Antibody Fv designs against DNA polymerase III subunit chi

The target was DNA polymerase III subunit chi from Pseudomonadota.

Target sequence: MTQVDFYILDDKARINRYSLACRLTEKIYHQGRRVFIHTVSADEARHMERLLWTFRQGSFIPHGLLGSADATTTPVIIGSSGDAGEEQDVLINLAPEVPNFFSRFSRVAELIDREPEVKRSGRERFRFYRNRGYPMNTHNIDL

Starting Fv, with heavy (HC) and light (LC) chains each numbered sequentially: VH: QVQLVQSGAEVKKPGASVKVSCKASGYTITDDDIHWVRQAPGQGLEWMGEIDPEYGTTNYNEKFKSRVTMTRDTSTSTVYMELSSLRSEDTAVYYCARLGFDPAKSLWGQGTTVTVSS VL: DIQMTQSPSSLSASVGDRVTITCRASQGINNMLAWYQQKPGKAPKLLIYSASKLQTGVPSRFSGSGSGTDFTFTISSLQPEDIATYYCQQLGSPPVTFGQGTKLEIK

Folding the sequences together gives this model.
């Protein structure tokens, strides 16, 4: 059953949900796992693709956009549609809604920062998983 | 100063109803769910249900579902819990609480004593 | 429903003592557990959330540990103002449930 992890940035945190996504992706990649990053738009997906190159000096995580990247050589895939290709390992959700394909993933990381709309949609996503009985963790991040 | 402020104590007869208010001060009531928890004299804490104040959607403990109604008025930053068909065993302190989504933001009202006696 | 079982139901300790209270969930709840302090006539006050995170403004003598089904709450050096009833609470699955409470007295 899908494991759901909520990552809630403190209001005083110096980073946002995009920087947090990069840090989580790096950690998960070094554990030998695959990551699918779900974004609300193509523009956001391109932002994440660019940010993964630059967020930390010396970080070289193979990544690419869904449909462009060769999944056999690319462990981190970024998408913005209702499709995750054949990805099933770890979903990082940056979109306001829970994607319809979430349940085929072993783990979902839900990222919440101080932006009011992100907090509001994050509350709805939290209730979505809790009320359906998914196993959950909460992580309060104060970086 | 962030707080939840509840209405005053109530004395009721069996069969009556009680409506307890819970007003948010220093934050926006729609920022998180509001839960209602009661505590009978000398007893532990018992969850009654929750309301999302933004949409008015509720989730009630099955034990109270037939007798409890939770509502809100976002214009006054207030939620309400109404318990009908009161019995003597409903004598308790009733708390509203911000619980759940962000556990670091947990906040409790001061409590409202409801006494049900003939 | 997830039953939360606290142990002991009451205890008496001296100022300066180390106090330990345990809480067991009937099903796995990962880290979705909080510890509350309730003083007579007052609302519960959050001390520990996510099993081990100390709430802002809570003294460092309070701590929590555990994950899954077995959780521990500790007061490293008991103070007179720690007279209270302590509750664990799970938020991982509705309905929200509390332990039955542990009444702590100073002797």
């Amino acid at each position: 059953m899908t494991q759901v992890d909520f990552y809630i940035l403190d209001d005083k945190a110096r980073i946002n949900r995009y920087s947090l996504a990069c840090r989580l992706t790096e950690k998960i990649y070094h554990q030998g796992r695959r990551v699918f990053i779900h974004t609300v738009s193509a523009d956001e997906a391109r932002h994440m693709e660019r940010l993964l190159w630059t967020f930390r000096q010396g970080s070289f995580i193979p990544h690419g956009l869904l449909g462009s990247a060769d999944a056999t050589t690319t462990p981190v895939i970024i998408g913005s549609s209702g499709d995750a290709g054949e990805e099933q390992d770890v979903l990082i959700n940056l979109a306001p809604e829970v994607p319809n394909f979430f349940s085929r993933f072993s783990r979902v990381a839900e990222l919440i920062d101080r932006e009011p709309e992100v907090k509001r949609s994050g509350r709805e996503r939290f209730r979505f998983y809790r009320n359906r009985g998914y196993p959950m963790n909460t992580h309060n991040i104060d970086l | 100063q962030v707080q939840l402020v509840q209405s005053g104590a109530e004395v009721k007869k069996p069969g009556a109803s009680v409506k307890v208010s819970c007003k948010a001060s220093g934050y926006t009531i729609t920022d998180d769910d509001i839960h209602w928890v009661r505590q009978a004299p000398g007893q532990g804490l018992e969850w009654m249900g929750e309301i999302d104040p933004e949409y008015g959607t509720t989730n009630y403990n099955e034990k109270f579902k037939s007798r409890v109604t939770m509502t809100r008025d976002t214009s006054t930053s207030t939620v309400y819990m109404e318990l009908s068909s009161l019995r003597s065993e409903d004598t308790a302190v009733y708390y509203c609480a911000r619980l759940g989504f962000d556990p670091a933001k947990s906040l409790w009202g001061q409590g409202t004593t409801v006494t049900v006696s003939s | 429903d997830i039953q939360m079982t606290q142990s002991p139901s009451s205890l008496s300790a001296s100022v300066g003592d180390r106090v330990t209270i345990t809480c067991r969930a009937s099903q796995g709840i990962n880290n979705m557990l909080a510890w509350y302090q309730q003083k007579p006539g007052k609302a519960p006050k959050l001390l520990i959330y996510s099993a081990s995170k100390l709430q802002t403004g809570v003294p460092s003598r309070f701590s929590g540990s555990g994950s899954g089904t077995d959780f521990t709450f500790t007061i490293s050096s008991l103070q007179p103002e720690d007279i209270a009833t302590y509750y664990c609470q799970q938020l991982g699955s509705p309905p929200v449930t509390f332990g039955q409470g542990t009444k702590l007295e100073i002797k």

All structures and binding outcomes described here were predicted by computer, and none was measured.

The first candidate combined HC F101L with LC K53R, and the pair was expected to help binding. In CDR-H3, Phe101 had rested against the target's Ile112, Gly122, Arg123 and Phe126, whereas the smaller leucine lay against Ile8 and Phe126. In CDR-L2, Lys53 had only grazed target Asn140. Arginine, with its longer reach, hydrogen-bonded to that residue's backbone and formed a salt bridge with target Asp142. LC Ser50 also gained a hydrogen bond to target Thr138. Either swap could have supplied the benefit, and this candidate became the template, the design on which further swaps were made.

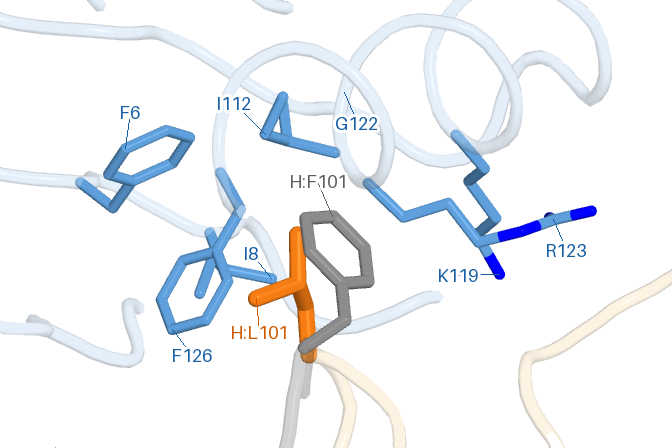
HC F101L near target Ile8, Ile112, Arg123 and Phe126, with the old side chain gray, the new one orange and target residues blue. Dashes in these pictures mark polar contacts in a single prediction; the text counts only contacts that most of the models share.

Together, HC D52E and LC G92F were expected to hurt badly. Asp52 in CDR-H2 had formed salt bridges with target Arg123 and Arg127, while Gly92 in CDR-L3 had sat at the edge of target Arg130. The candidate could not be placed reliably on the target. A longer acid may have misaligned the salt bridges, or a ring may not have fitted where glycine had been. Neither swap was kept.

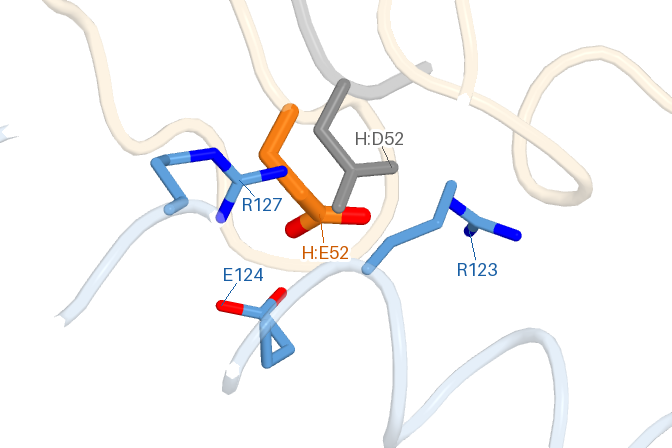
HC D52E with target Arg123, Glu124 and Arg127.

LC N30S, in CDR-L1, was expected to hurt. Asn30 had hydrogen-bonded to target Gln3 and the backbone of Met136, and had leaned on Met136 and Asn137. Serine retained only the backbone bond, probably because it was too short for the rest. The template stood.

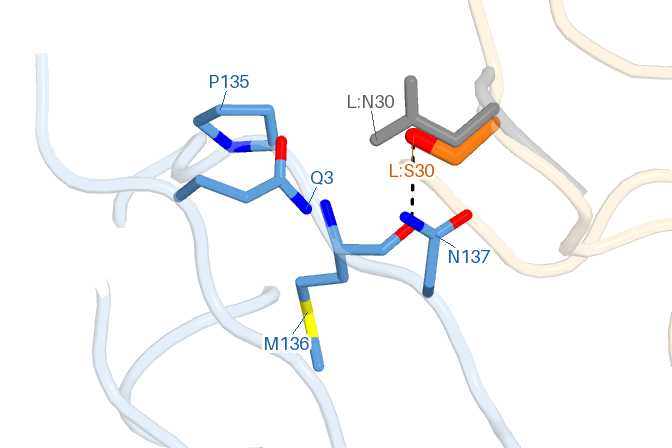
LC N30S with target Gln3, Met136 and Asn137.

Pairing HC L101F with LC N31H was expected to hurt a great deal. The restored phenylalanine kept leucine's contacts with target Ile8 and Phe126 and added Ile112, Gly122 and Arg123. In CDR-L1, histidine still hydrogen-bonded to target Asn137, but lacked Asn31's close fit against it and its bond to the Thr138 backbone. LC Arg53 also lost its bond to the target's Asn140 backbone. Weaker attachment along this strand may have outweighed the ring's extra contacts, though neither swap was isolated. Both were dropped.

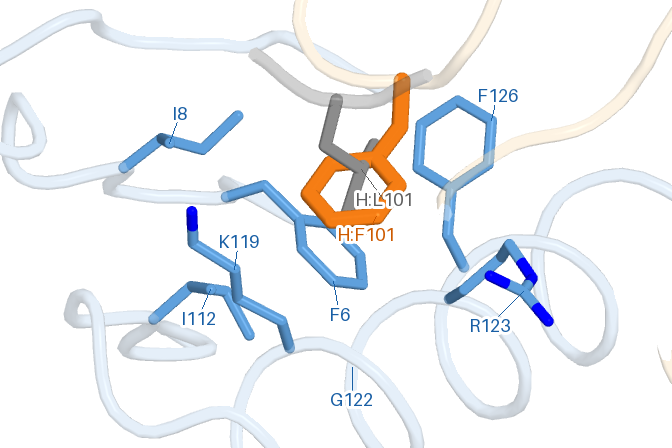
HC L101F among target Ile8, Ile112, Gly122, Arg123 and Phe126.

With LC N30T, the swap was expected to hurt binding. Threonine preserved Asn30's bond to the target's Met136 backbone and its fit against Met136 and Asn137, and it added a hydrogen bond to Asn137. Like serine, however, it missed target Gln3. That shared loss suggested that the reach of asparagine's amide mattered, and Asn30 stayed.

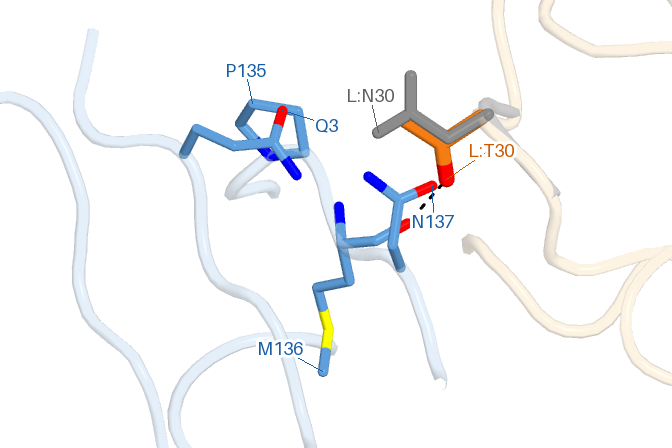
LC N30T with target Gln3, Met136 and Asn137.

LC I29M was expected to hurt severely. Ile29 in CDR-L1 had made only marginal contact with target Met136, yet the methionine version yielded no trustworthy pose. The contacts did not explain this. Residue 29 commonly points inward to support the loop, so the swap may have unsettled LC Asn30 and Asn31. It was discarded.

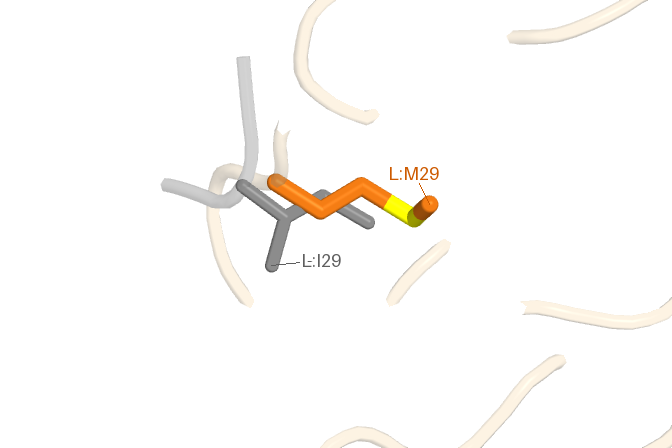
LC I29M, with no target residue near enough to be drawn.

LC S50R, in CDR-L2, was expected to hurt considerably. Ser50 had hydrogen-bonded to target Thr138, and with arginine there the complex could not be modelled with confidence. A long, charged side chain probably had no room so near the target's strand. The template was unchanged.

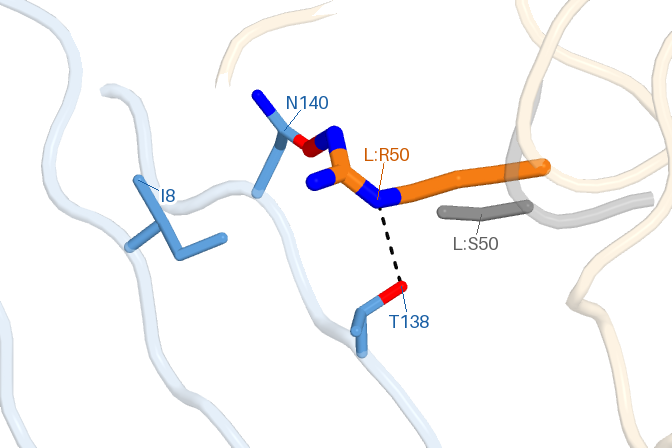
LC S50R with target Ile8, Thr138 and Asn140.

At the same position, LC S50F was expected to hurt heavily. The ring gave up serine's bond to target Thr138 and settled against Met136 and Asn137, and the binder shifted on the target. HC Asp52 no longer lay against target Arg127, although some new polar contacts formed elsewhere. Taken with the arginine result, this pointed to a site too tight for bulky residues, and Ser50 remained.

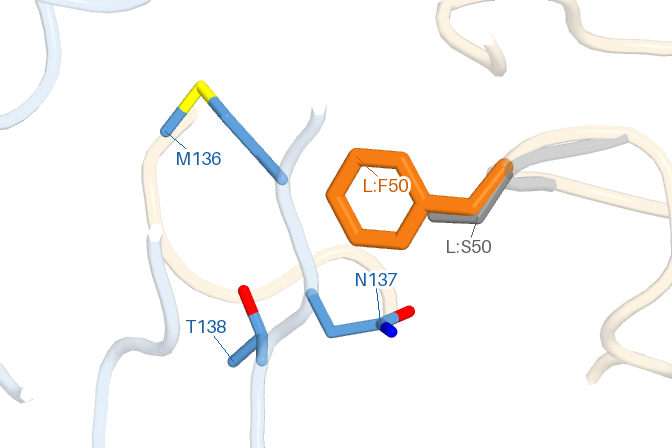
LC S50F with target Met136, Asn137 and Thr138, with the old binder overlaid on the new pose.

The CDR-L3 swap LC P94L was expected to help. Proline had touched target Arg130 and Asn131, while leucine rested on Arg130 alone, so the gain did not come from additional partners. Leucine may have fitted the hydrocarbon stem of the arginine better, or removing proline may have relaxed the loop. This candidate became the template.

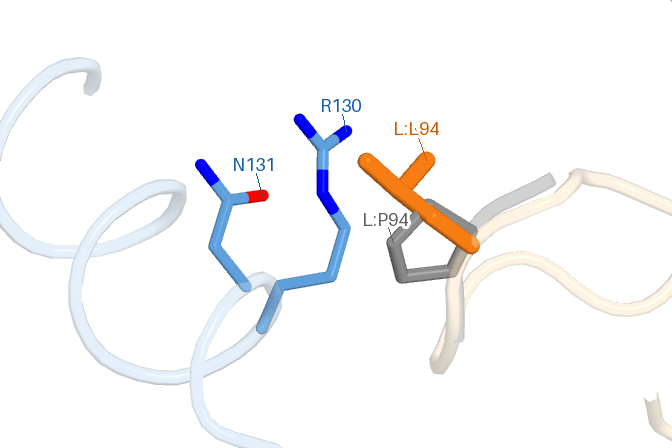
LC P94L beside target Arg130 and Asn131.

LC L94N was expected to hurt relative to that template. Asparagine stayed against target Arg130 and added hydrogen bonds to it and to Asn131, while HC Tyr55 and Asn59 gained bonds to target Arg120 and Asn131, respectively. Such bonds may do little more than replace those made with water. Since asparagine also lacks proline's constraint, leucine's nonpolar surface seemed the likelier source of its advantage. Leu94 was retained.

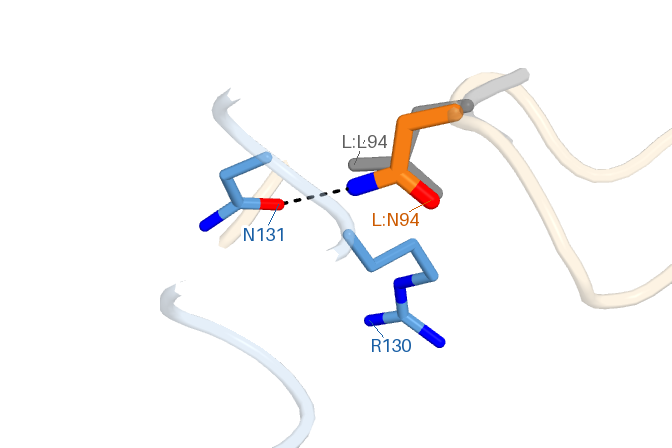
LC L94N beside target Arg130 and Asn131.

In CDR-H3, HC P103E was expected to hurt. Proline had just brushed target Asn140, and glutamate was similarly distant from Thr138, so the contacts said little. The swap may have loosened the loop while adding a charge with no partner. It was not carried forward.

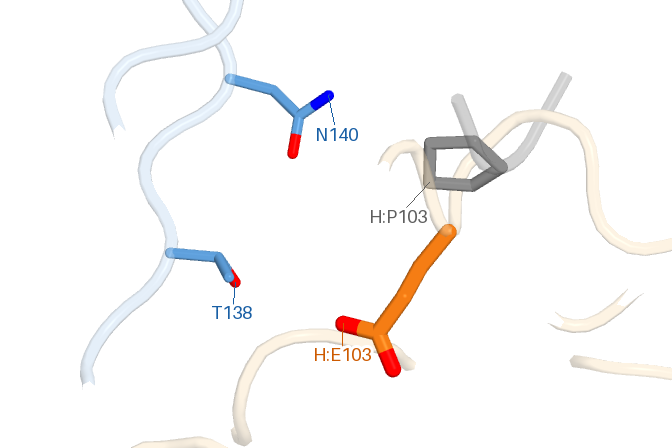
HC P103E near target Thr138 and Asn140.

The charge reversal HC K105D was expected neither to help nor to hurt appreciably. Lys105 in CDR-H3 had formed a salt bridge with target Asp11 while sitting near the like charge of Lys119. Aspartate paired with Lys119 instead. With both signs available on the target, one pairing apparently substituted for the other, and the template kept lysine.

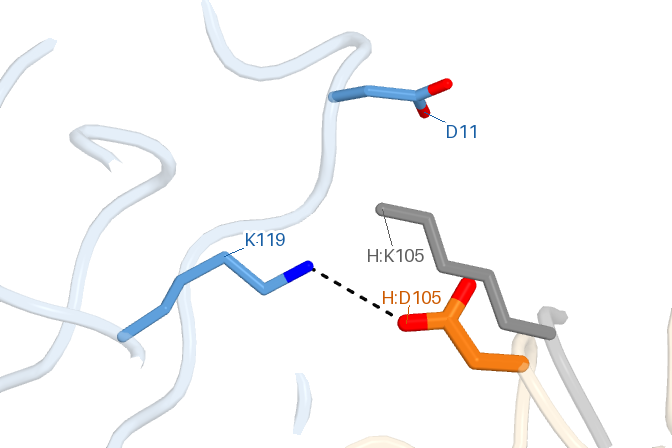
HC K105D with target Asp11 and Lys119.

A candidate carrying HC D33Q and HC L101T was expected to hurt substantially. Asp33 in CDR-H1 had formed salt bridges with target Arg123 and Arg127, whereas neutral glutamine only lay against Arg127 and hydrogen-bonded to it. Threonine touched target Arg123 and Phe126, but lost leucine's contact with Ile8 and a backbone bond to Asn140. Lost charge and reduced nonpolar bulk were both plausible causes, and could not be separated. Both swaps were rejected.

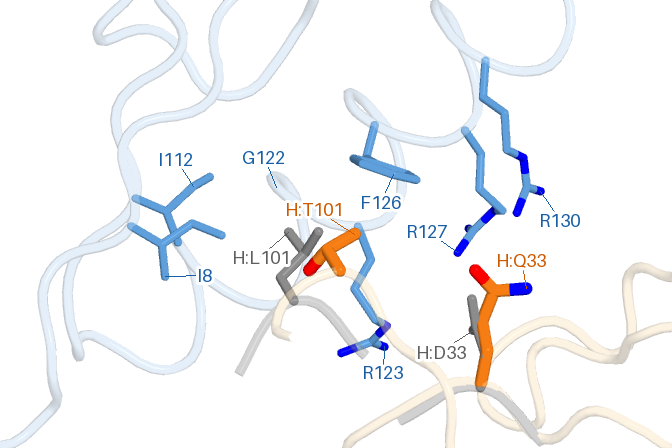
HC L101T and HC D33Q with target Ile8, Arg123, Phe126 and Arg127.

HC D32H, in CDR-H1, was expected to help. Aspartate and histidine alike made only glancing contact with target Arg123, and the differences appeared in CDR-H3. HC Leu101 gained contact with target Ile112, Gly122 and Arg123, while HC Asp102 and Lys105 no longer sat close to the like charges of target Asp11 and Lys119, respectively. Histidine may therefore have acted indirectly, by reseating that loop. The swap was kept.

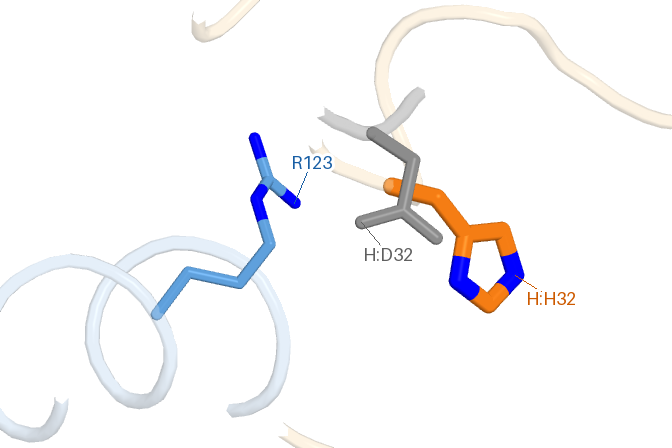
HC D32H near target Arg123.

That candidate was the best overall, carrying HC D32H and F101L with LC K53R and P94L. Its interface was modelled with confidence, and it was expected to bind far better than the starting Fv.

Final sequence: VH: QVQLVQSGAEVKKPGASVKVSCKASGYTITDHDIHWVRQAPGQGLEWMGEIDPEYGTTNYNEKFKSRVTMTRDTSTSTVYMELSSLRSEDTAVYYCARLGLDPAKSLWGQGTTVTVSS VL: DIQMTQSPSSLSASVGDRVTITCRASQGINNMLAWYQQKPGKAPKLLIYSASRLQTGVPSRFSGSGSGTDFTFTISSLQPEDIATYYCQQLGSLPVTFGQGTKLEIK

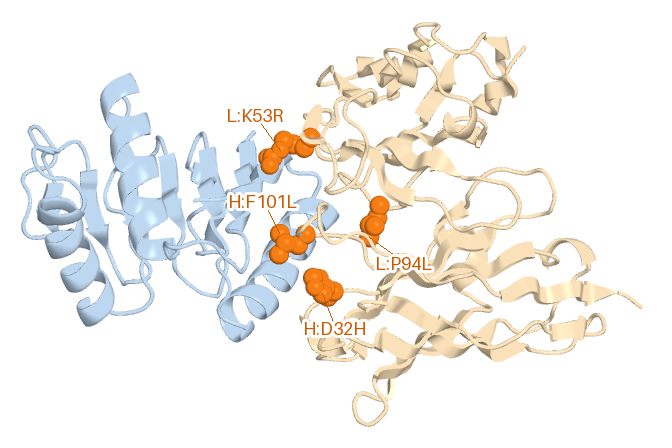
The whole final complex, with the target pale blue, the binder pale orange and side chains that differ from the start as orange spheres.

For the target's basic helix, the predictions favored an acidic partner: HC Asp33 and Asp52 facing Arg123 and Arg127, HC Glu50 facing Arg130, and HC Glu54 facing Arg120. Leucine suited HC 101, among target Phe6, Ile8, Ile112 and Phe126, and LC 94, against target Arg130. The evidence for HC Asp33, Asp52 and Leu101 came only from paired swaps, and the glutamates were never varied.

Along the target stretch from Met136 to Asn140, the predictions favored compact hydrogen-bonding residues at LC Asn30, Asn31 and Ser50, with LC Met32 providing nonpolar contact and LC Arg53 reaching the Asn140 backbone. LC Asn31 and Arg53 were likewise tested only in pairs. Residues with little direct contact also mattered, with histidine preferred at HC 32, isoleucine at LC 29 and proline at HC 103, while HC 105 accepted either charge. The changes to avoid, on these predictions, were bulk at LC 50, a short hydroxyl side chain at LC 30, and trading leucine for a polar residue at LC 94, even where new hydrogen bonds resulted.